User: A phenylalanine sits on one helix of this target, an aromatic ring close to a loop with three glutamates in a row. The protein is a HAMP domain-containing protein from Methanospirillum, and the binder is a nanobody.

Target: MNQEGDVNRLLGEVNSLAAHISEGRLFERLDISVYEGLDREIREEINALINAALLPYQFMAEKIRVISTGEIPDRIEEEFSGAFEDTRNNLNQCIDAINLLVSDGLLLTKAMEDGRLDIRTDAGRHQASSVQSSRALIVLLMR

Starting nanobody: QVQLQESGGGLVQAGGSLRLSCAASGNSDGTKIMGWYRQAPGKEREFVAAITSGRSTLYADSVKGRFTISRDNAKNTVYLQMNSLKPEDTAVYYCASLNSGYWGQGTQVTVSS

The predicted pose of the binder on its target:
Amino acid sequence: MNQEGDVNRLLGEVNSLAAHISEGRLFERLDISVYEGLDREIREEINALINAALLPYQFMAEKIRVISTGEIPDRIEEEFSGAFEDTRNNLNQCIDAINLLVSDGLLLTKAMEDGRLDIRTDAGRHQASSVQSSRALIVLLMR
Amino acid sequence: QVQLQESGGGLVQAGGSLRLSCAASGNSDGTKIMGWYRQAPGKEREFVAAITSGRSTLYADSVKGRFTISRDNAKNTVYLQMNSLKPEDTAVYYCASLNSGYWGQGTQVTVSS
Repeated sequence: MNQEGDVNRLLGEVNSLAAHISEGRLFERLDISVYEGLDREIREEINALINAALLPYQFMAEKIRVISTGEIPDRIEEEFSGAFEDTRNNLNQCIDAINLLVSDGLLLTKAMEDGRLDIRTDAGRHQASSVQSSRALIVLLMR
Repeated sequence: QVQLQESGGGLVQAGGSLRLSCAASGNSDGTKIMGWYRQAPGKEREFVAAITSGRSTLYADSVKGRFTISRDNAKNTVYLQMNSLKPEDTAVYYCASLNSGYWGQGTQVTVSS
């Protein structure tokens, strides 16, 4: 196939892939299996470009999906640059905030249980640590 | 460049398990994002799973809960643990370096009913 035919074939493949990506088919790539030399190398570089553009988003979107199921995902530890780094940092801040809220909720639950036990055991007896824990939890929840 | 060698494929009965391995050699910068694709006869190649050097993972919906991707960064090796295998999992499985665009030759997985 001459160079003009090879370029037209590549253009057709790229246009088809772009249409599929615009439809949300984000894991498709150019097929390199039937190519050699420069034709293969060009397609490999285009696939690397697509990976660089789409994979950061896909990893972040998976964290959001985990949150939507009621689970708390681990923070994103991968390095990113530019706008991807900003998005990773924002998502990690959201994960941190969710973890703090859960932790505060567990502390409040424990303080309420300890308060009930204190009331049950002795009217004239109070544990200073359980009172201070309840005060701290109330302050955190009121923020 | 990066060289990728898959192993662990074979024939297994439905409900069984297989563990695929992908040993990577060459430029270590080319293995930051590794993954698995599969291609059944007459079908398009489809994404299965990916893992970063930081061990964040992605899975296709069709394999979530059944397949687990993992990696050993010291050995530069990626694994795919495939449990509860179904006949529709039958395919050639390709290891890939997604960030550099290199692929292995593939390993056949056949799941009999």

How should I read the mutants?

Advisor: That phenylalanine is target F59, numbering each chain sequentially rather than by an antibody scheme. Every structure and every shift in binding here is a computed prediction, with no measurement to confirm it. Each mutant is built from and compared with the reference, the best design so far.

User: Would S56D, in CDR2, hurt the binder's grip on the target?

Advisor: No, it is predicted to improve it greatly. The starting nanobody has no reliable placement on the target, whereas the mutant settles with D56 against target F59 and I76, hydrogen bonding to the backbone of target E77 and E78. Aspartate may suit this acidic loop because it engages the main chain. This mutant becomes the reference.

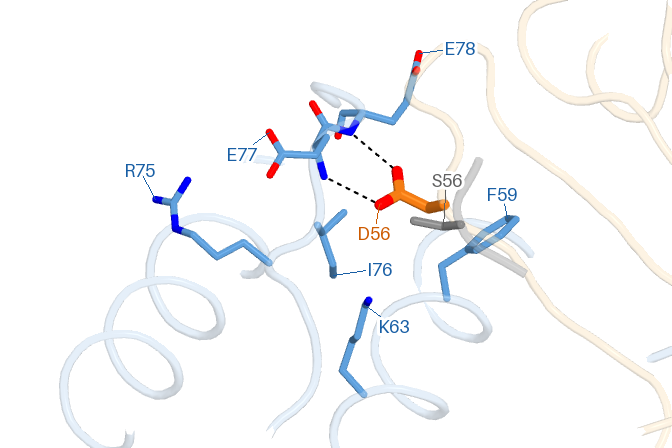
S56D is shown with the old side chain in gray, the new one in orange, and target residues including F59, I76, E77 and E78 in blue. In every panel, a dashed line is a polar contact in that particular model; the discussion ignores those that don't recur across predictions.

User: Is L98N, in CDR3, favourable or unfavourable for binding?

Advisor: Favourable, by prediction. L98 rests on target L55 and makes a backbone hydrogen bond to target N51. With N98 the nanobody shifts, and the residue pairs backbone to backbone with target A52. Binder Q1, K32 and I33 gain contacts with target E45, F80 and P56 respectively, while a few others go, including binder K64's salt bridge to target E62. The benefit may come from this overall reseating. L98N is carried forward.

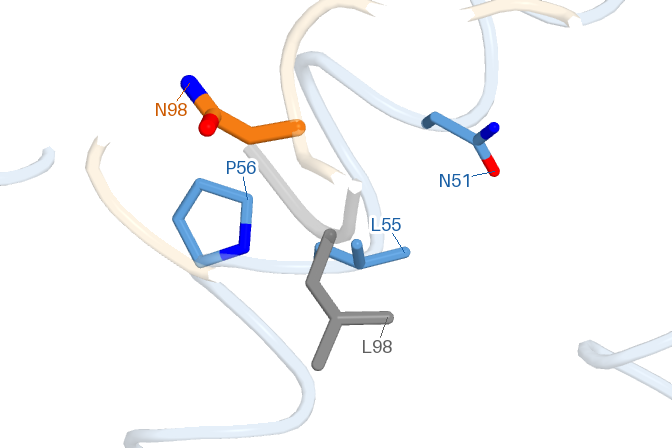
L98N is shown by target N51, L55 and P56, with the old binder laid onto the new pose.

User: Is the S53D mutant a stronger binder?

Advisor: No, it is modelled as weaker. In CDR2, S53 hydrogen bonds to target E78. Aspartate replaces that hydroxyl donor with a negative charge beside the glutamate, so repulsion is a likely cause. Binder K32 also loses contact with target F80, as do binder Y37 and F47 with target Q58. The reference keeps S53.

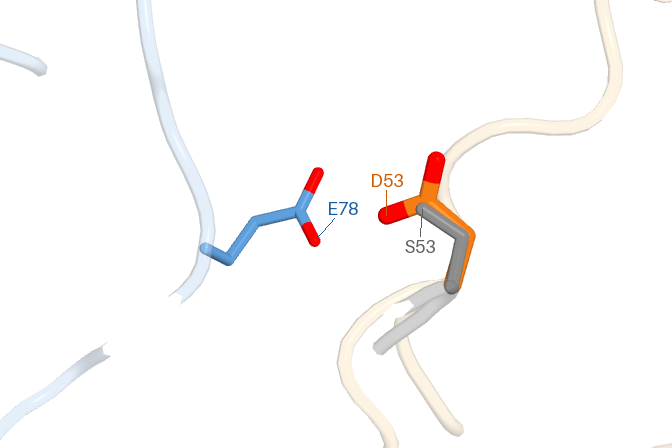
S53D is shown beside target E78.

User: What verdict would you give T52Y?

Advisor: Unfavourable; predicted binding falls sharply. T52, in CDR2, nestles against target F59 and E78, and with tyrosine there is no dependable binding arrangement. The ring is probably too large for that space. T52 stays.

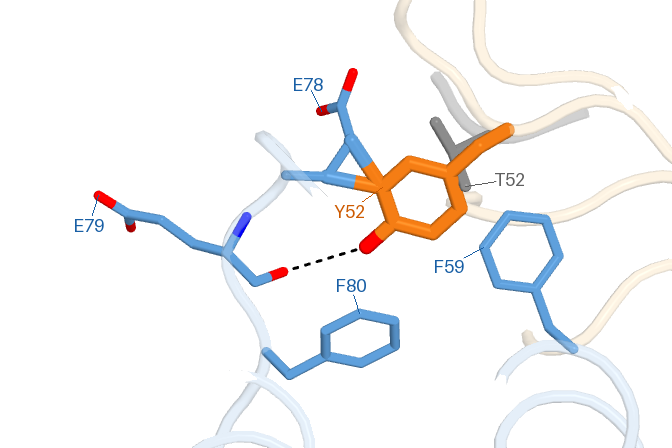
T52Y is shown with target F59, E78, E79 and F80.

User: Does L58N bring about stronger binding than the reference?

Advisor: Yes, stronger binding is expected. L58, in CDR2, lies against target F59 and E62. Asparagine keeps both contacts, adds target K63, and hydrogen bonds to that lysine and to the F59 backbone. Binder T57 also gains a backbone hydrogen bond to K63. The amide seems to satisfy polar partners that leucine cannot. L58N joins the reference.

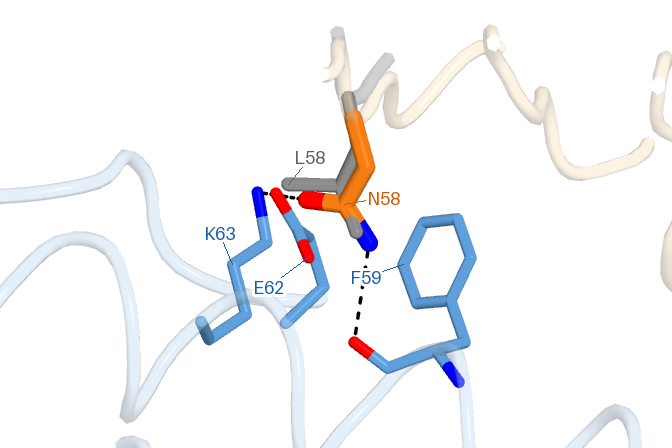
L58N is shown with target F59, E62 and K63.

User: Would D56N loosen the binder's grip?

Advisor: No, predicted binding holds steady. D56 bonds to the backbone of target E77 and E78 but sits near E78's negative charge. N56 stays on target F59 and instead hydrogen bonds to target K63 and the backbone of target R75. One set of bonds apparently pays for the other, suggesting that the charge is dispensable. The reference retains D56.

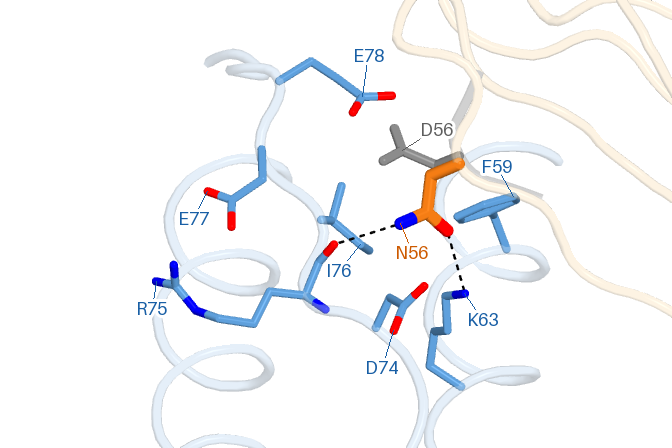
D56N is shown among target F59, K63, R75, E77 and E78.

User: Is I33L, in CDR1, favourable or unfavourable?

Advisor: Strongly unfavourable in the prediction. I33 fits against a hydrophobic cluster of target P56, F59 and F80, while the leucine mutant cannot be placed with confidence. The two side chains have the same size and similar hydrophobicity, so the position of the branch probably matters. I33 stays.

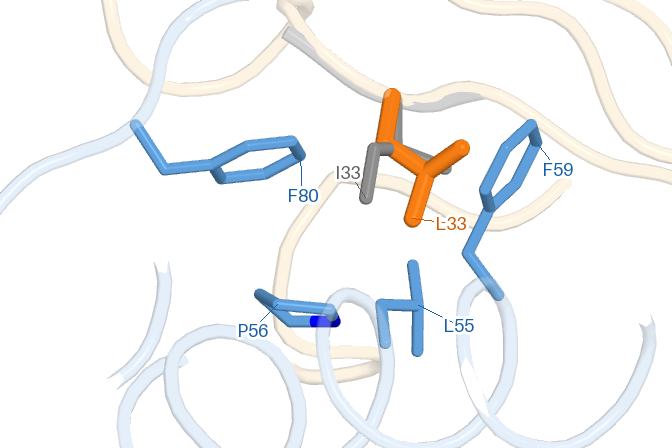
I33L is shown by target L55, P56, F59 and F80, with the mutant laid onto the earlier pose.

User: Does N98T make a stronger binder?

Advisor: No, it is predicted to make a much weaker one. N98 touches target L55 and shares a backbone hydrogen bond with target A52. The mutant docks differently, with T98 on target F27. Threonine branches next to the backbone and might disturb the CDR3 conformation, though the contacts do not establish that. N98 is retained.

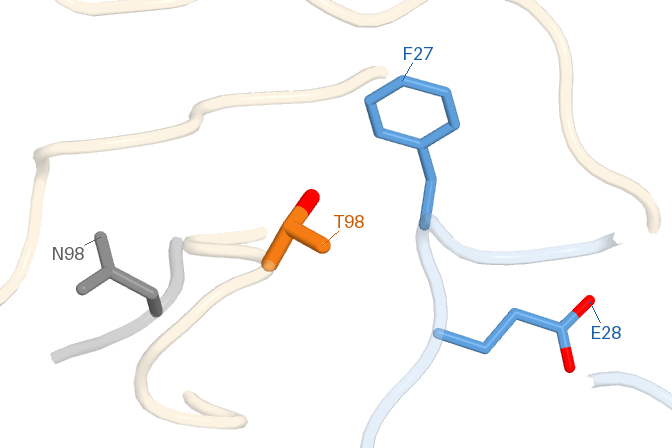
N98T is shown by target F27 and E28, with the old binder laid onto the new pose.

User: What is the verdict on K32H?

Advisor: Unfavourable; computed binding drops a long way. K32, in CDR1, lies along target E78 and hydrogen bonds to the backbone of target E79. With histidine, the nanobody adopts another pose, in which H32 meets target F59. Lysine's reach and positive charge plausibly suit the acidic loop better than a shorter, mostly neutral ring. The reference is unchanged.

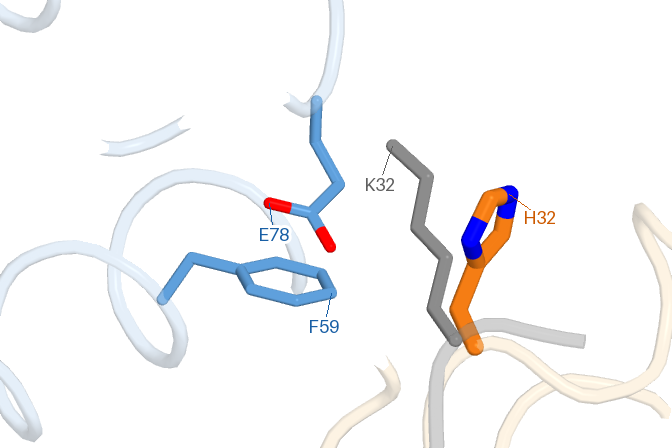
K32H is shown by target F59 and E78, with the old binder laid onto the new pose.

User: Does G101H give stronger binding than the reference?

Advisor: No, modelled binding weakens greatly. G101, in CDR3, makes a backbone hydrogen bond to target N47, and histidine bonds to target E45 instead. Binder E44 and R45 lose their contacts with target R25 and F27, and binder N58 loses its bond to target K63. Making room for a bulky side chain may unsettle distant parts of the interface. G101 stays.

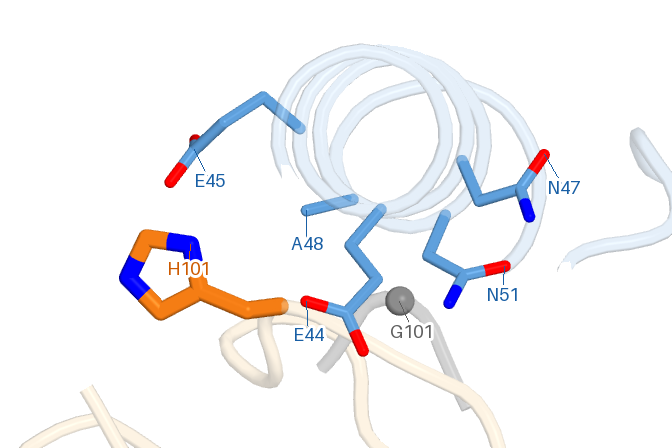
G101H is shown with target E44, E45, N47, A48 and N51.

User: Would N58D hurt the binder's hold on the target?

Advisor: Yes, it is expected to weaken binding severely. N58 hydrogen bonds to target K63 and the backbone of target F59, but D58 ends up against target F27 in a different docking arrangement. Although aspartate looks attractive near a lysine, it cannot donate a hydrogen bond to a backbone carbonyl, and target E62 may repel it. The reference keeps N58.

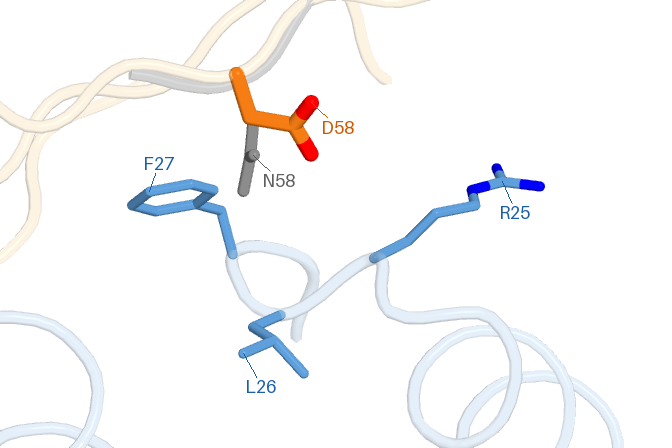
N58D is shown by target R25, L26 and F27, with the old binder laid onto the new pose.

User: Is the G54N mutant a stronger binder?

Advisor: Yes, it is predicted to be stronger. G54, in CDR2, offers only a backbone hydrogen bond to target E78. Asparagine preserves it, leans on target E77 and E78, and adds a bond to the E77 backbone. Neighbouring binder S53 gains a backbone bond to E78 too. A neutral amide seems to extend the network without adding negative charge. G54N enters the reference.

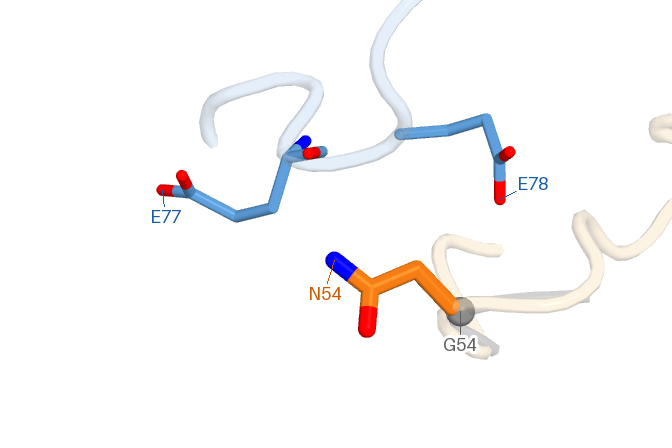
G54N is shown beside target E77 and E78.

User: How would you judge I33S?

Advisor: Unfavourable; predicted binding goes down steeply. I33 covers target P56, F59 and F80, and with serine no convincing complex emerges. A small polar side chain presumably leaves that patch unfilled. Together with I33L, this suggests that the position needs both hydrophobic bulk and a particular shape. I33 remains.

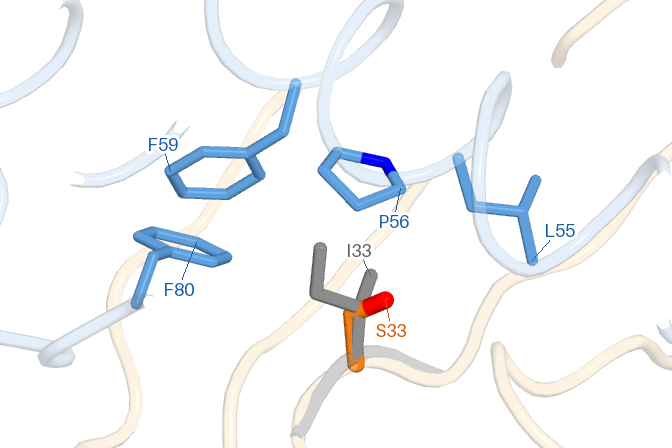
I33S is shown with target L55, P56, F59 and F80.

User: Does N58G strengthen binding relative to the reference?

Advisor: No, computed binding weakens. N58 contacts target F59, E62 and K63 and hydrogen bonds there, whereas glycine only grazes F59. Binder S53 also loses a hydrogen bond to target E78. Removing the side chain costs less than N58D does, perhaps because a gap is easier to tolerate than a misplaced charge. N58 stays.

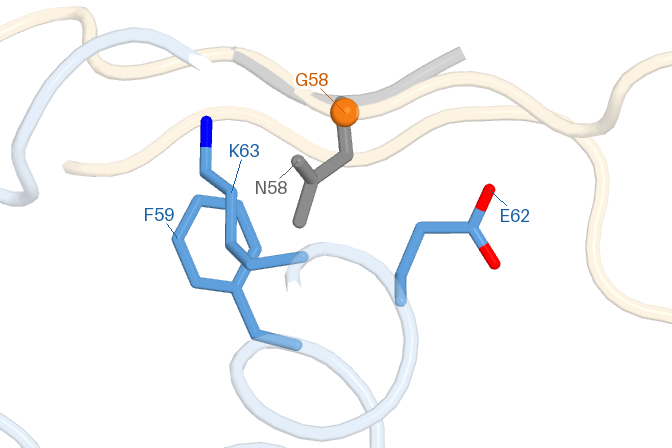
N58G is shown with target F59, E62 and K63.

User: Would T57F hurt the binder's grip?

Advisor: No, binding is expected to stay about the same. Threonine and phenylalanine at this CDR2 position both hydrogen bond to target K63 through their backbone, which probably explains why the side chain matters little. The reference keeps T57.

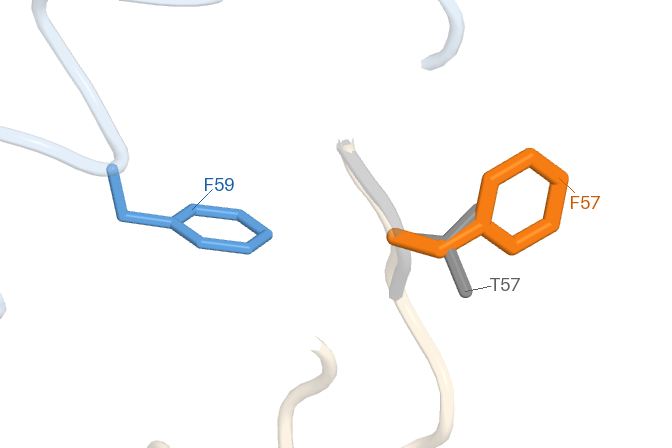
T57F is shown near target F59.

User: Which design comes out best overall?

Advisor: G54N+S56D+L58N+L98N, which has a confidently modelled interface and is predicted to bind far better than the starting nanobody.

Its sequence: QVQLQESGGGLVQAGGSLRLSCAASGNSDGTKIMGWYRQAPGKEREFVAAITSNRDTNYADSVKGRFTISRDNAKNTVYLQMNSLKPEDTAVYYCASNNSGYWGQGTQVTVSS

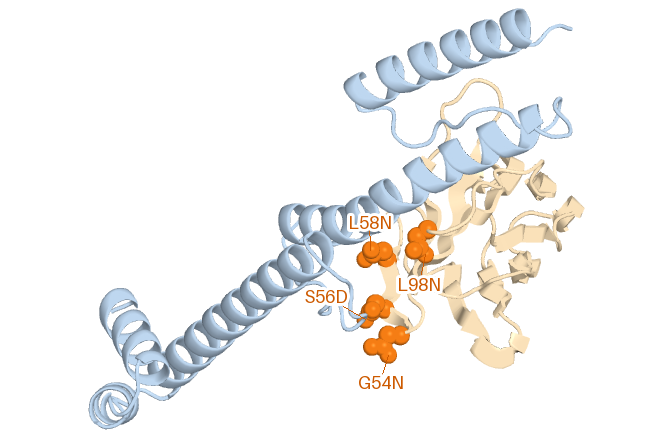
The final complex is shown with the target in pale blue, the binder in pale orange, and the side chains of G54N+S56D+L58N+L98N as orange spheres.

User: What does this target want from a binder?

Advisor: The predictions favour a close fit around target F59, bordered by hydrogen bonds. On the binder, that means isoleucine at 33 against target P56, F59 and F80, a compact threonine at 52, and asparagine at 58 to reach target K63 and the F59 backbone.

Along the target's acidic E77 to E79 loop, they favour polar side chains, several of which engage the main chain: lysine at binder position 32, serine at 53, asparagine at 54, and aspartate or asparagine at 56. In CDR3 they prefer asparagine at 98 and glycine at 101. Binder framework residues Y37, R45 and F47 gather around target F27, though no mutant tests them.

The changes they discourage in the binder are extra bulk at 52 or 101, negative charge at 53 or 58, glycine at 58, histidine at 32, threonine at 98, and shrinking or reshaping I33, even by a swap as mild as leucine.